Sequence changes in a nanobody against the thiamine biosynthesis protein ThiS from Methanobacterium

The target is the thiamine biosynthesis protein ThiS from Methanobacterium, and the binder is a nanobody (VHH).

Target sequence: MRIKIINAPFKEDGVQELKINSISVSDLLKKLEIPVFMVIVTRNGRVAGEHEILADEDNVQISGMGCC

Starting nanobody sequence: QVQLVESGGGLVQAGGSLRLSCVVSGSISPIDVVGWYRQAPGKQRELVAAIAWIGPTHYVDSVKGRFTISKDNAKKTVYLQMNSLKPEDTADYFCNLKDMRRPGVRVWGQGTQVTVSS

Folding the sequences together gives this model.
């Protein structure tokens, strides 16, 4: 699963590849040690809730909430 | 506009402790992240620990249980308490502010040397 990170706390910007086929948003953020309240996760360009399941083929992006 | 000044480095024997300080001058947002990084000779600079001003902390695995990051809001100071120091902790330690409102913007301090002898 490819995950694009933009302006997240504790992480450098870039693409991370994880060897996982399926994961919830909350479990992904826990695995990456990213505080859920500091980021927004998008699945294929739409905001994904913390219980939403991400699949390997999804375009996943994690973005910091302070952007503007 | 924002400046960071580190202090507290020095020479210490293995098993010893040091406390690093990073004083932030200028504006700091609750969502900004202050981190401690280190760079040993011949190696790339690596994150050690970080604290978001609103509270959350983060540590890399190699320092969990030995290092503690904290802050003093009134003094705008971030501390790194380093306990049970090992020779592999020897490095230049740098304080960094990540401006979360301006993606890609980081401010670095000048660094403070920590040397852990066996």
């Amino acid at each position: 699963m490819r995950i694009k990170i933009i302006n997240a706390p504790f992480k450098e910007d870039g693409v991370q590849e994880l060897k996982i086929n399926s994961i919830s948003v909350s479990d992904l953020l826990k695995k990456l040690e990213i505080p859920v309240f500091m980021v927004i996760v998008t699945r294929n360009g739409r905001v994904a809730g913390e219980h939403e399941i991400l699949a390997d083929e999804d375009n996943v992006q994690i973005s910091g909430m302070g952007c503007c | 506009q924002v400046q960071l000044v580190e202090s507290g480095g020095g020479l210490v024997q293995a098993g010893g402790s040091l406390r690093l300080s990073c004083v932030v001058s200028g504006s700091i947002s609750p969502i900004d992240v202050v981190g401690w990084y280190r760079q040993a000779p011949g190696k790339q600079r690596e994150l050690v620990a970080a604290i978001a001003w609103i509270g959350p902390t983060h540590y890399v695995d190699s320092v969990k249980g030995r290092f503690t990051i904290s802050k003093d809001n009134a003094k705008k100071t971030v501390y790194l308490q380093m306990n049970s120091l090992k020779p592999e902790d020897t490095a230049d330690y740098f304080c960094n502010l990540k401006d979360m409102r301006r993606p890609g913007v980081r401010v670095w301090g000048q660094g403070t040397q920590v040397t852990v002898s066996s």

The structures, contacts and effects on binding described here all come from a structure prediction model; they are plausible estimates, and none was measured. Residues are numbered sequentially along each chain as shown.

Round 1 combined I51Y, A52F and I54V, all in CDR2 of the binder. In the starting design I51 only grazed target F10, A52 packed against target M38, and I54 packed against target F37. Predicted affinity fell sharply, and the model no longer placed the binder with confidence, so the starting design was kept. Two of the mutations add a large aromatic ring where a smaller side chain had sat, and crowding is a possible reason.

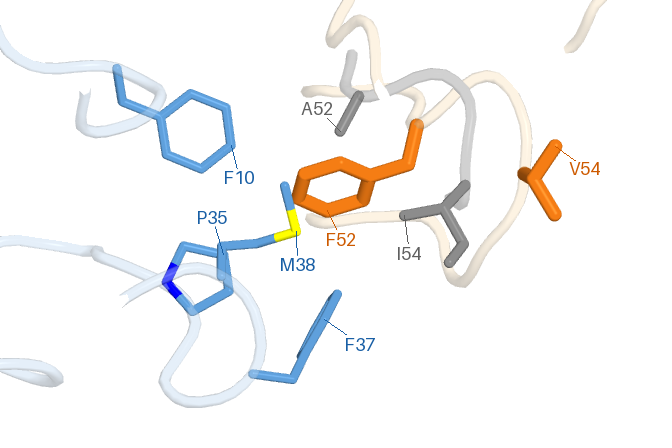
Close-up of A52F and I54V with target residues F10, P35, F37 and M38; the old side chains are gray, the new ones orange and the target's residues blue. Only one of the repeated predictions is pictured each time, with dashes for its possible hydrogen bonds; some don't hold up in repeat predictions, and the text doesn't count them.

Round 2 tested A50S and I54V in CDR2 with R106Q in CDR3. A50 packed on target F10, I54 on target F37, and R106 formed a salt bridge with target E12. The triple mutant was far inferior by the score, without a reliable binding pose, and the starting design stayed in place. Glutamine is uncharged and cannot keep the salt bridge, while serine puts a polar group near F10; either may have contributed.

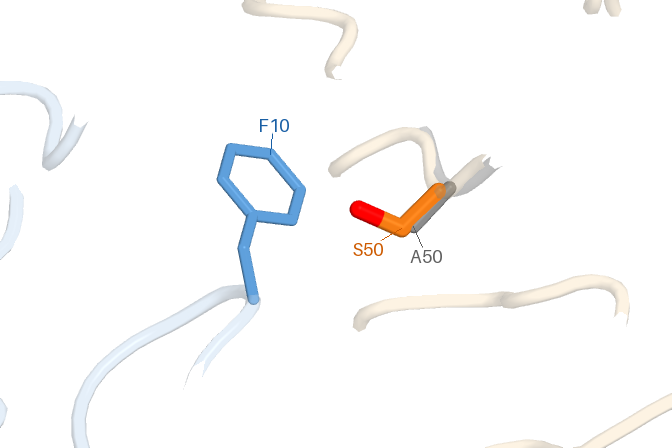
Close-up of A50S, laid onto the earlier design's pose, with target residue F10.

Round 3 joined A50Y and I51V in CDR2 to R101Q in CDR3. A50 packed on target F10, I51 touched the same residue lightly, and R101 made slight contact with target G66, C67 and C68. The combination was predicted to destabilize the complex severely, and its placement was uncertain; it was not carried forward. Tyrosine is much larger than alanine, so a clash around F10 is one possible cause.

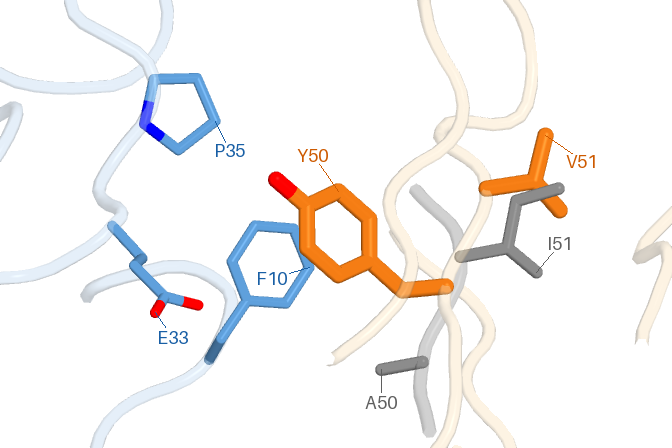
Close-up of A50Y and I51V with target residues F10, E33 and P35.

Round 4 changed three neighbors in CDR2: P56I, T57I and H58R. P56 packed on target F10, P35 and F37; T57 brushed F10; H58 packed on F10 and target E33 and hydrogen-bonded to E33. In silico the variant underperformed the starting design by a wide margin, with no dependable pose, and was dropped. An arginine should suit the negative charge of E33, so charge at position 58 does not explain the loss.

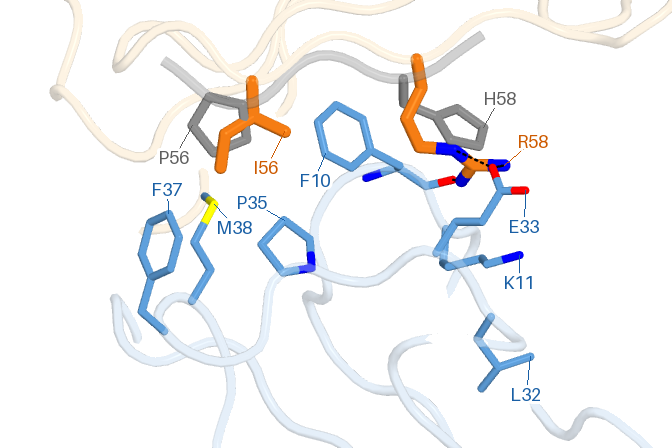
Close-up of P56I and H58R with target residues F10, K11, L32, E33, P35, F37 and M38.

Round 5 brought together A50L, I54V and, in CDR3, P103V. Their original partners on the target were F10 for A50, F37 for I54 and N7 for P103. Predicted affinity dropped heavily and the complex was not confidently modelled, leaving the starting design ahead. All three new side chains are hydrophobic, so lost greasiness is not the answer; the greater bulk of leucine beside F10 may be part of it.

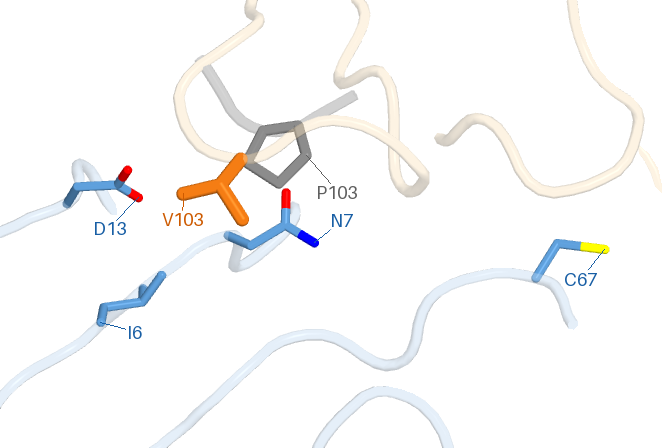
Close-up of P103V with target residues I6, N7, D13 and C67.

Round 6 paired V33L in CDR1 with A52I and H58G in CDR2. V33 packed on target P9 and F10, A52 on target M38, and H58 on F10 and E33, with its hydrogen bond to E33. The score placed this variant far below the starting design, which was retained, and the pose was unreliable. Glycine has no side chain with which to replace the histidine's contacts, a likely part of the loss.

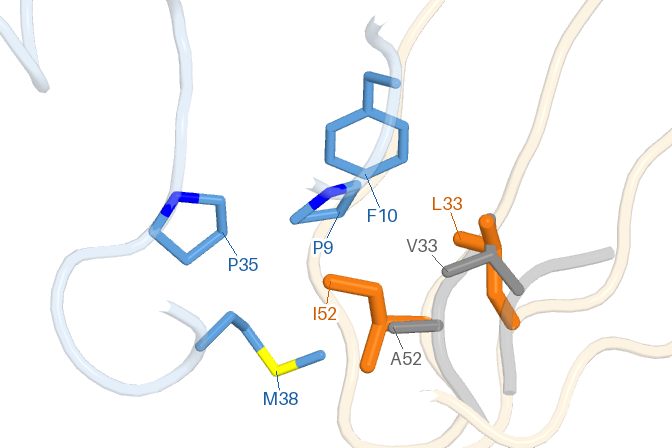
Close-up of A52I and V33L with target residues P9, F10, P35 and M38.

Round 7 carried I51V in CDR2 and two CDR3 mutations, K98F and R101F. The side chain of K98 hydrogen-bonded to the backbone of target A8 and K11, whereas I51 and R101 made only light contacts, with F10 and with G66, C67 and C68 respectively. The change was predicted to be strongly destabilizing, again without a trustworthy pose, and was set aside. Phenylalanine cannot form the side-chain hydrogen bonds of K98, which probably counted against it.

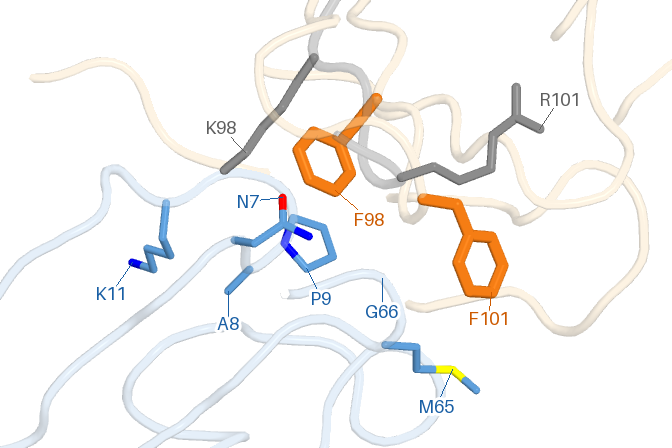
Close-up of K98F and R101F with target residues N7, A8, P9, K11, M65 and G66.

Round 8 tried P56Y and H58V in CDR2 and P103N in CDR3. P56 packed on target F10, P35 and F37; H58 packed on F10 and E33 and hydrogen-bonded to E33; P103 packed on N7. The variant was inferior by the score, though less drastically than those before it, and was not adopted. Here the contacts could be read. Y56 packed on F10, P35 and M38, V58 reached only F10, and N103 lightly touched N7 and D13. Binder A52 gained packing on F10, I54 on M38, and the backbone of G104 a hydrogen bond to N7. However, the salt bridge between binder K64 and target E33 disappeared, as did the nearby like charge of binder D61. Weaker engagement of E33 is the likeliest reason for the fall.

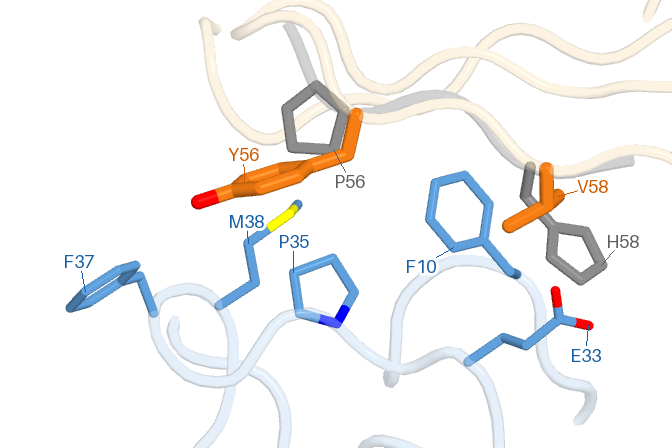
Close-up of P56Y and H58V with target residues F10, E33, P35, F37 and M38.

Round 9 put together I31G in CDR1, H58M in CDR2 and K98M in CDR3. I31 packed on target G66, H58 engaged F10 and E33, and the side chain of K98 hydrogen-bonded to the backbone of A8 and K11. Predicted affinity fell far below that of the starting design, still the best design so far, and the pose was not credible. Methionine at position 98 lacks the charged, hydrogen-bonding group of lysine, a plausible contributor.

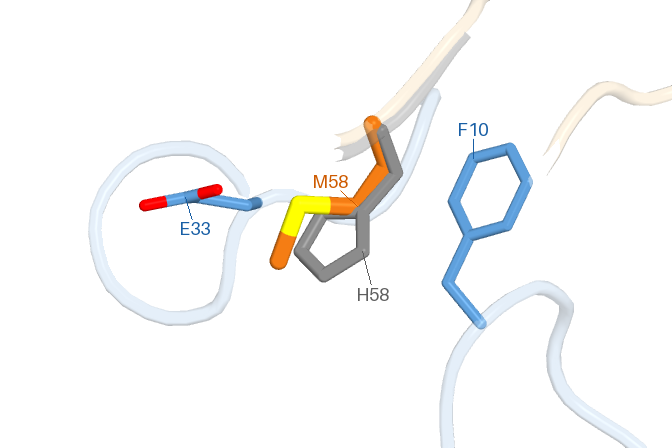
Close-up of H58M, laid onto the earlier design's pose, with target residues F10 and E33.

Round 10 altered CDR2 alone, with I51M, I54V and P56L. I51 skimmed target F10, I54 packed on F37, and P56 packed on F10, P35 and F37. The triple mutant was predicted to destabilize the complex badly, its pose could not be trusted, and the starting design remained. Every replacement is hydrophobic, like the residue it replaced, and the contacts offer no clear explanation.

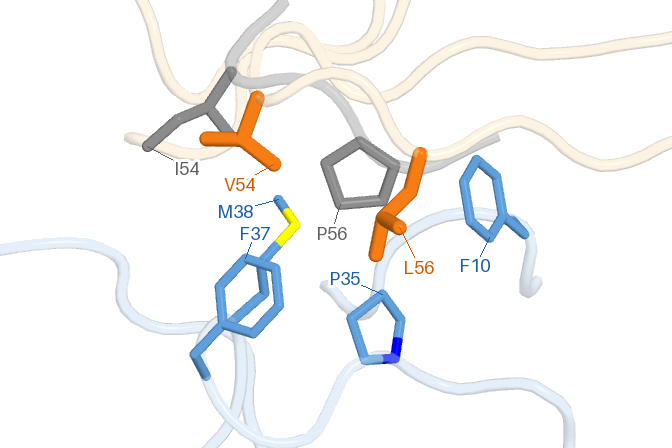
Close-up of P56L and I54V with target residues F10, P35, F37 and M38.

Round 11 introduced A52V and H58F in CDR2 and P103M in CDR3. A52 packed on target M38, H58 packed on F10 and E33 with a hydrogen bond to E33, and P103 packed on N7. This variant outperformed the starting design in silico and became the best design so far. V52 packed on both F10 and M38, F58 kept its packing on F10 and E33 without the hydrogen bond, and M103 reached N7 and C67. Binder M100 also gained packing on M38, while P56 lost F10 and D61 no longer sat near E33. Larger hydrophobic side chains facing F10, M38 and C67 probably helped, though the three mutations cannot be separated.

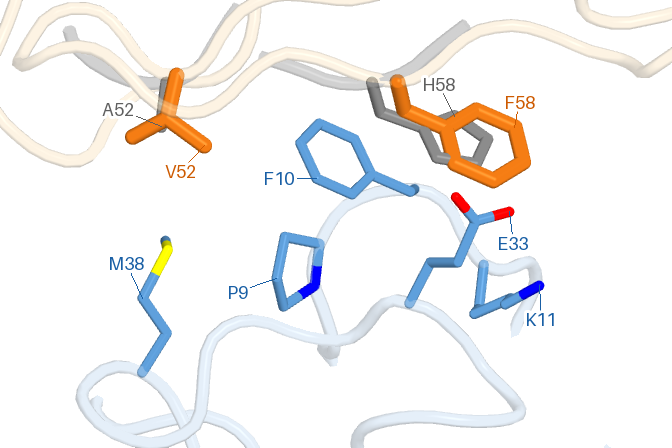
Close-up of H58F and A52V with target residues P9, F10, K11, E33 and M38.

Round 12, built on that design, tested V52T and F58L in CDR2 with R101A in CDR3. V52 packed on target F10 and M38, F58 on F10 and E33, and R101 lightly touched G66. Predicted affinity collapsed, no firm pose emerged, and the round 11 design was kept. Threonine brings a polar hydroxyl to a hydrophobic contact and leucine lacks an aromatic ring; either could have hurt.

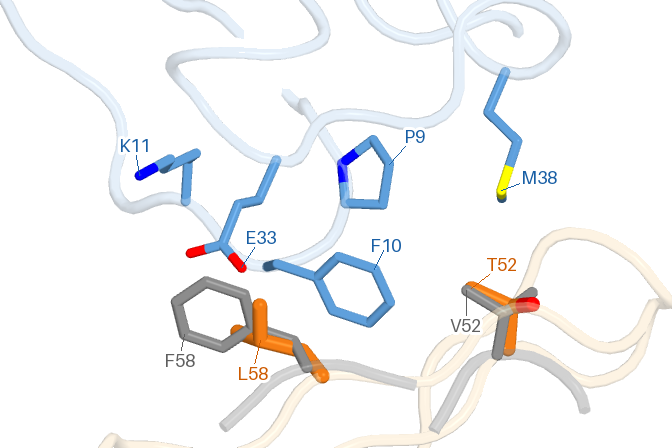
Close-up of V52T and F58L with target residues P9, F10, K11, E33 and M38.

Round 13 combined I54Y and T57A in CDR2 with R106Q in CDR3. I54 packed on target F37, T57 brushed F10, and R106 held its salt bridge with E12. The variant was superior by the score and replaced the round 11 design as the best so far. Yet Y54 touched F37 only lightly, A57 still grazed F10, and Q106 had no steady partner. Binder V33 also lost its packing on P9, and K98 its hydrogen bond to the backbone of A8. The listed contacts therefore do not explain the gain.

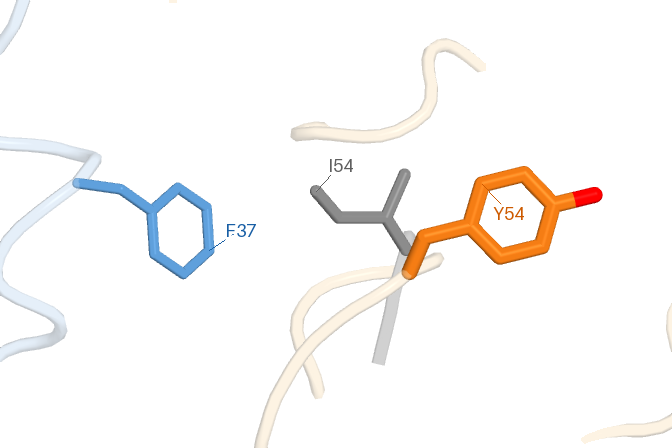
Close-up of I54Y with target residue F37.

Round 14 placed V33D in CDR1 alongside I51V and V52A in CDR2. V33 packed on target F10, I51 touched it lightly, and V52 packed on F10 and M38. The new variant was far inferior by the score and had no secure pose, so the round 13 design was retained. Aspartate sets a negative charge against the aromatic F10, a probable source of trouble.

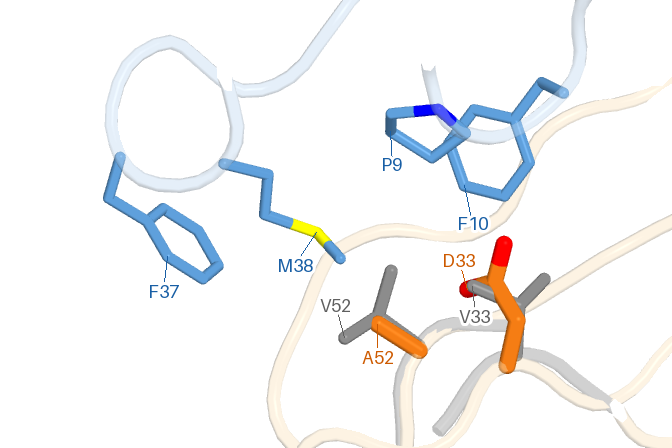
Close-up of V33D and V52A, laid onto the earlier design's pose, with target residues P9, F10, F37 and M38.

Round 15 changed I51W and F58Y in CDR2 and M100F in CDR3. I51 brushed target F10 and F58 packed on F10 and E33. M100 packed on N7, A8, P9 and M38, and its backbone hydrogen-bonded to N7 and to the backbone of G66. The variant greatly underperformed in silico, with an unsettled pose, and was rejected. Tryptophan is far bulkier than isoleucine, and phenylalanine is stiffer than methionine, so poor fit is possible.

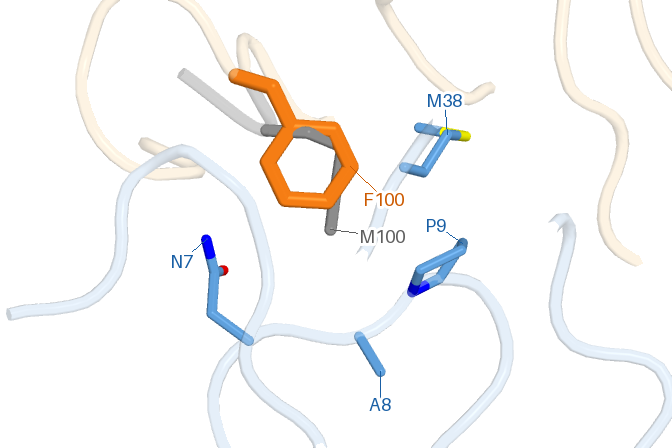
Close-up of M100F, laid onto the earlier design's pose, with target residues N7, A8, P9 and M38.

Round 16 spread its mutations over all three CDRs: I31P, Y54E and G104I. The contacts at stake were slight: I31 with target F37 and M38, Y54 with F37, and G104 with N7. Even so, the set was predicted to destabilize the complex greatly, its pose was doubtful, and the round 13 design held. Glutamate places a charge near hydrophobic F37, which may have mattered.

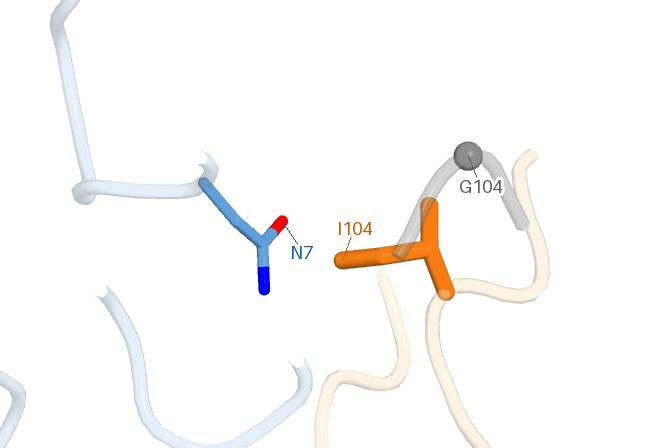
Close-up of G104I, laid onto the earlier design's pose, with target residue N7.

Round 17 comprised I31S in CDR1, F58V in CDR2 and M103P in CDR3. I31 lightly touched target F37 and M38, F58 packed on F10 and E33, and M103 packed on N7 and C67. Predicted affinity fell steeply without a convincing pose, and nothing was carried forward. Valine is smaller than phenylalanine and not aromatic, so weaker packing on F10 is a reasonable suspicion.

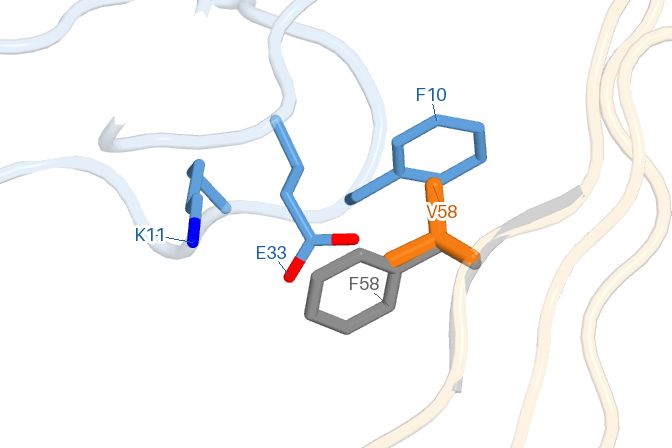
Close-up of F58V, laid onto the earlier design's pose, with target residues F10, K11 and E33.

Round 18 tested F58I in CDR2 with M100W and R102H in CDR3. F58 packed on target F10 and E33, R102 barely met G66, and M100 packed on N7, A8, P9 and M38 besides its backbone hydrogen bonds to N7 and G66. The score ranked the variant far below the best design so far, which stayed unchanged, and the model settled on no clear pose. Tryptophan's bulk among the several neighbors of M100 may have been poorly tolerated.

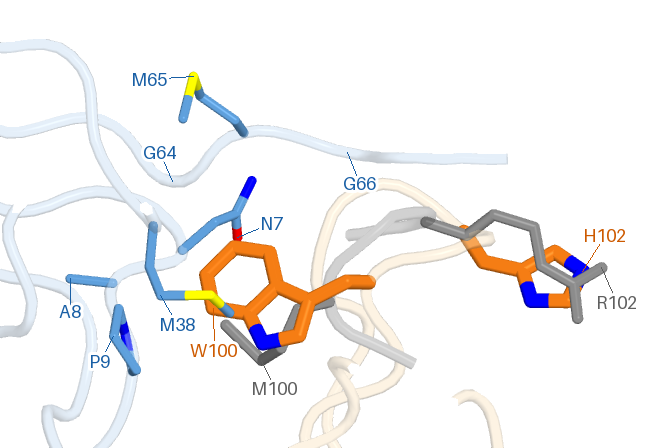
Close-up of M100W and R102H with target residues N7, A8, P9, M38, G64, M65 and G66.

Round 19 altered CDR2 with V52A, Y54I and F58K. V52 packed on target F10 and M38, Y54 lightly touched F37, and F58 packed on F10 and E33. The result was a large predicted destabilization and no reliable pose, so the round 13 design stood. Lysine could attract E33 but loses the aromatic ring facing F10, which may have outweighed the charge.

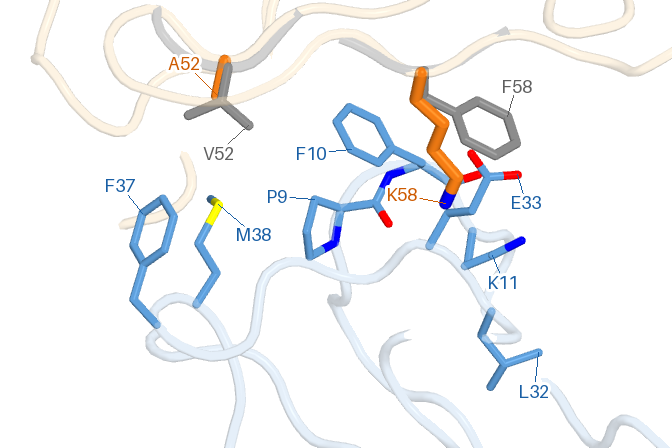
Close-up of F58K and V52A, laid onto the earlier design's pose, with target residues P9, F10, K11, L32, E33, F37 and M38.

The best design overall was therefore that of round 13, which differs from the start by A52V, I54Y, T57A, H58F, P103M and R106Q. It was far superior to the starting design by the score, although its modelled interface carries only moderate confidence.

Final nanobody sequence: QVQLVESGGGLVQAGGSLRLSCVVSGSISPIDVVGWYRQAPGKQRELVAAIVWYGPAFYVDSVKGRFTISKDNAKKTVYLQMNSLKPEDTADYFCNLKDMRRMGVQVWGQGTQVTVSS

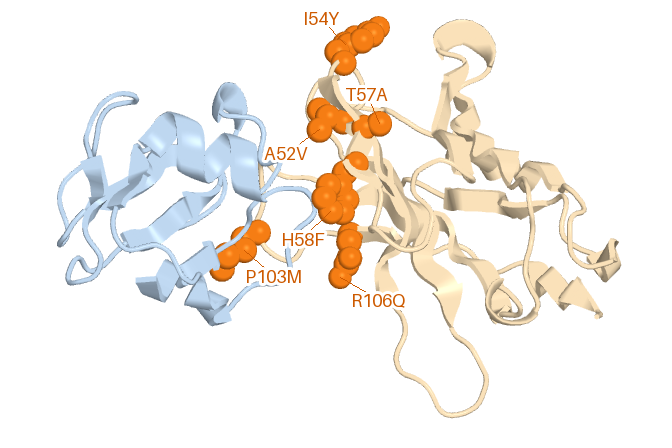
The whole final complex, with the target pale blue, the binder pale orange and the side chains that differ from the start shown as orange spheres.

The predictions favor a binder that surrounds target F10 and M38 with well-fitted hydrophobic side chains. In the final model, binder V33, L47, A50, V52 and F58 pack on F10, and V52 and M100 on M38. Position 50 appears to want a small, nonpolar residue, since serine, tyrosine and leucine all appeared in failed combinations. At 52, valine belonged to an improved set, whereas phenylalanine, isoleucine, threonine and a return to alanine did not. At 58, phenylalanine is favored: it meets both F10 and E33, and no other residue tried there accompanied a gain. Nearby, K64 supplies a positive charge for E33. In CDR3, methionine is favored at 100 and 103, where it packs along N7 and its neighbors; the aromatic replacements at 100 both came in losing sets. P56, packed on P35 and F37, is also best left alone on this evidence.

The predictions advise against a negative charge near F10 or F37, bulky residues at 50, and changes at 51, where every set tried fell. The salt bridge from R106 to E12 looks dispensable, because R106Q was part of an improved design as well as a failed one. Tyrosine at 54 came with a gain that its light contact does not explain. Because mutations were always made in threes, each of these preferences is an inference about a position, not an isolated effect.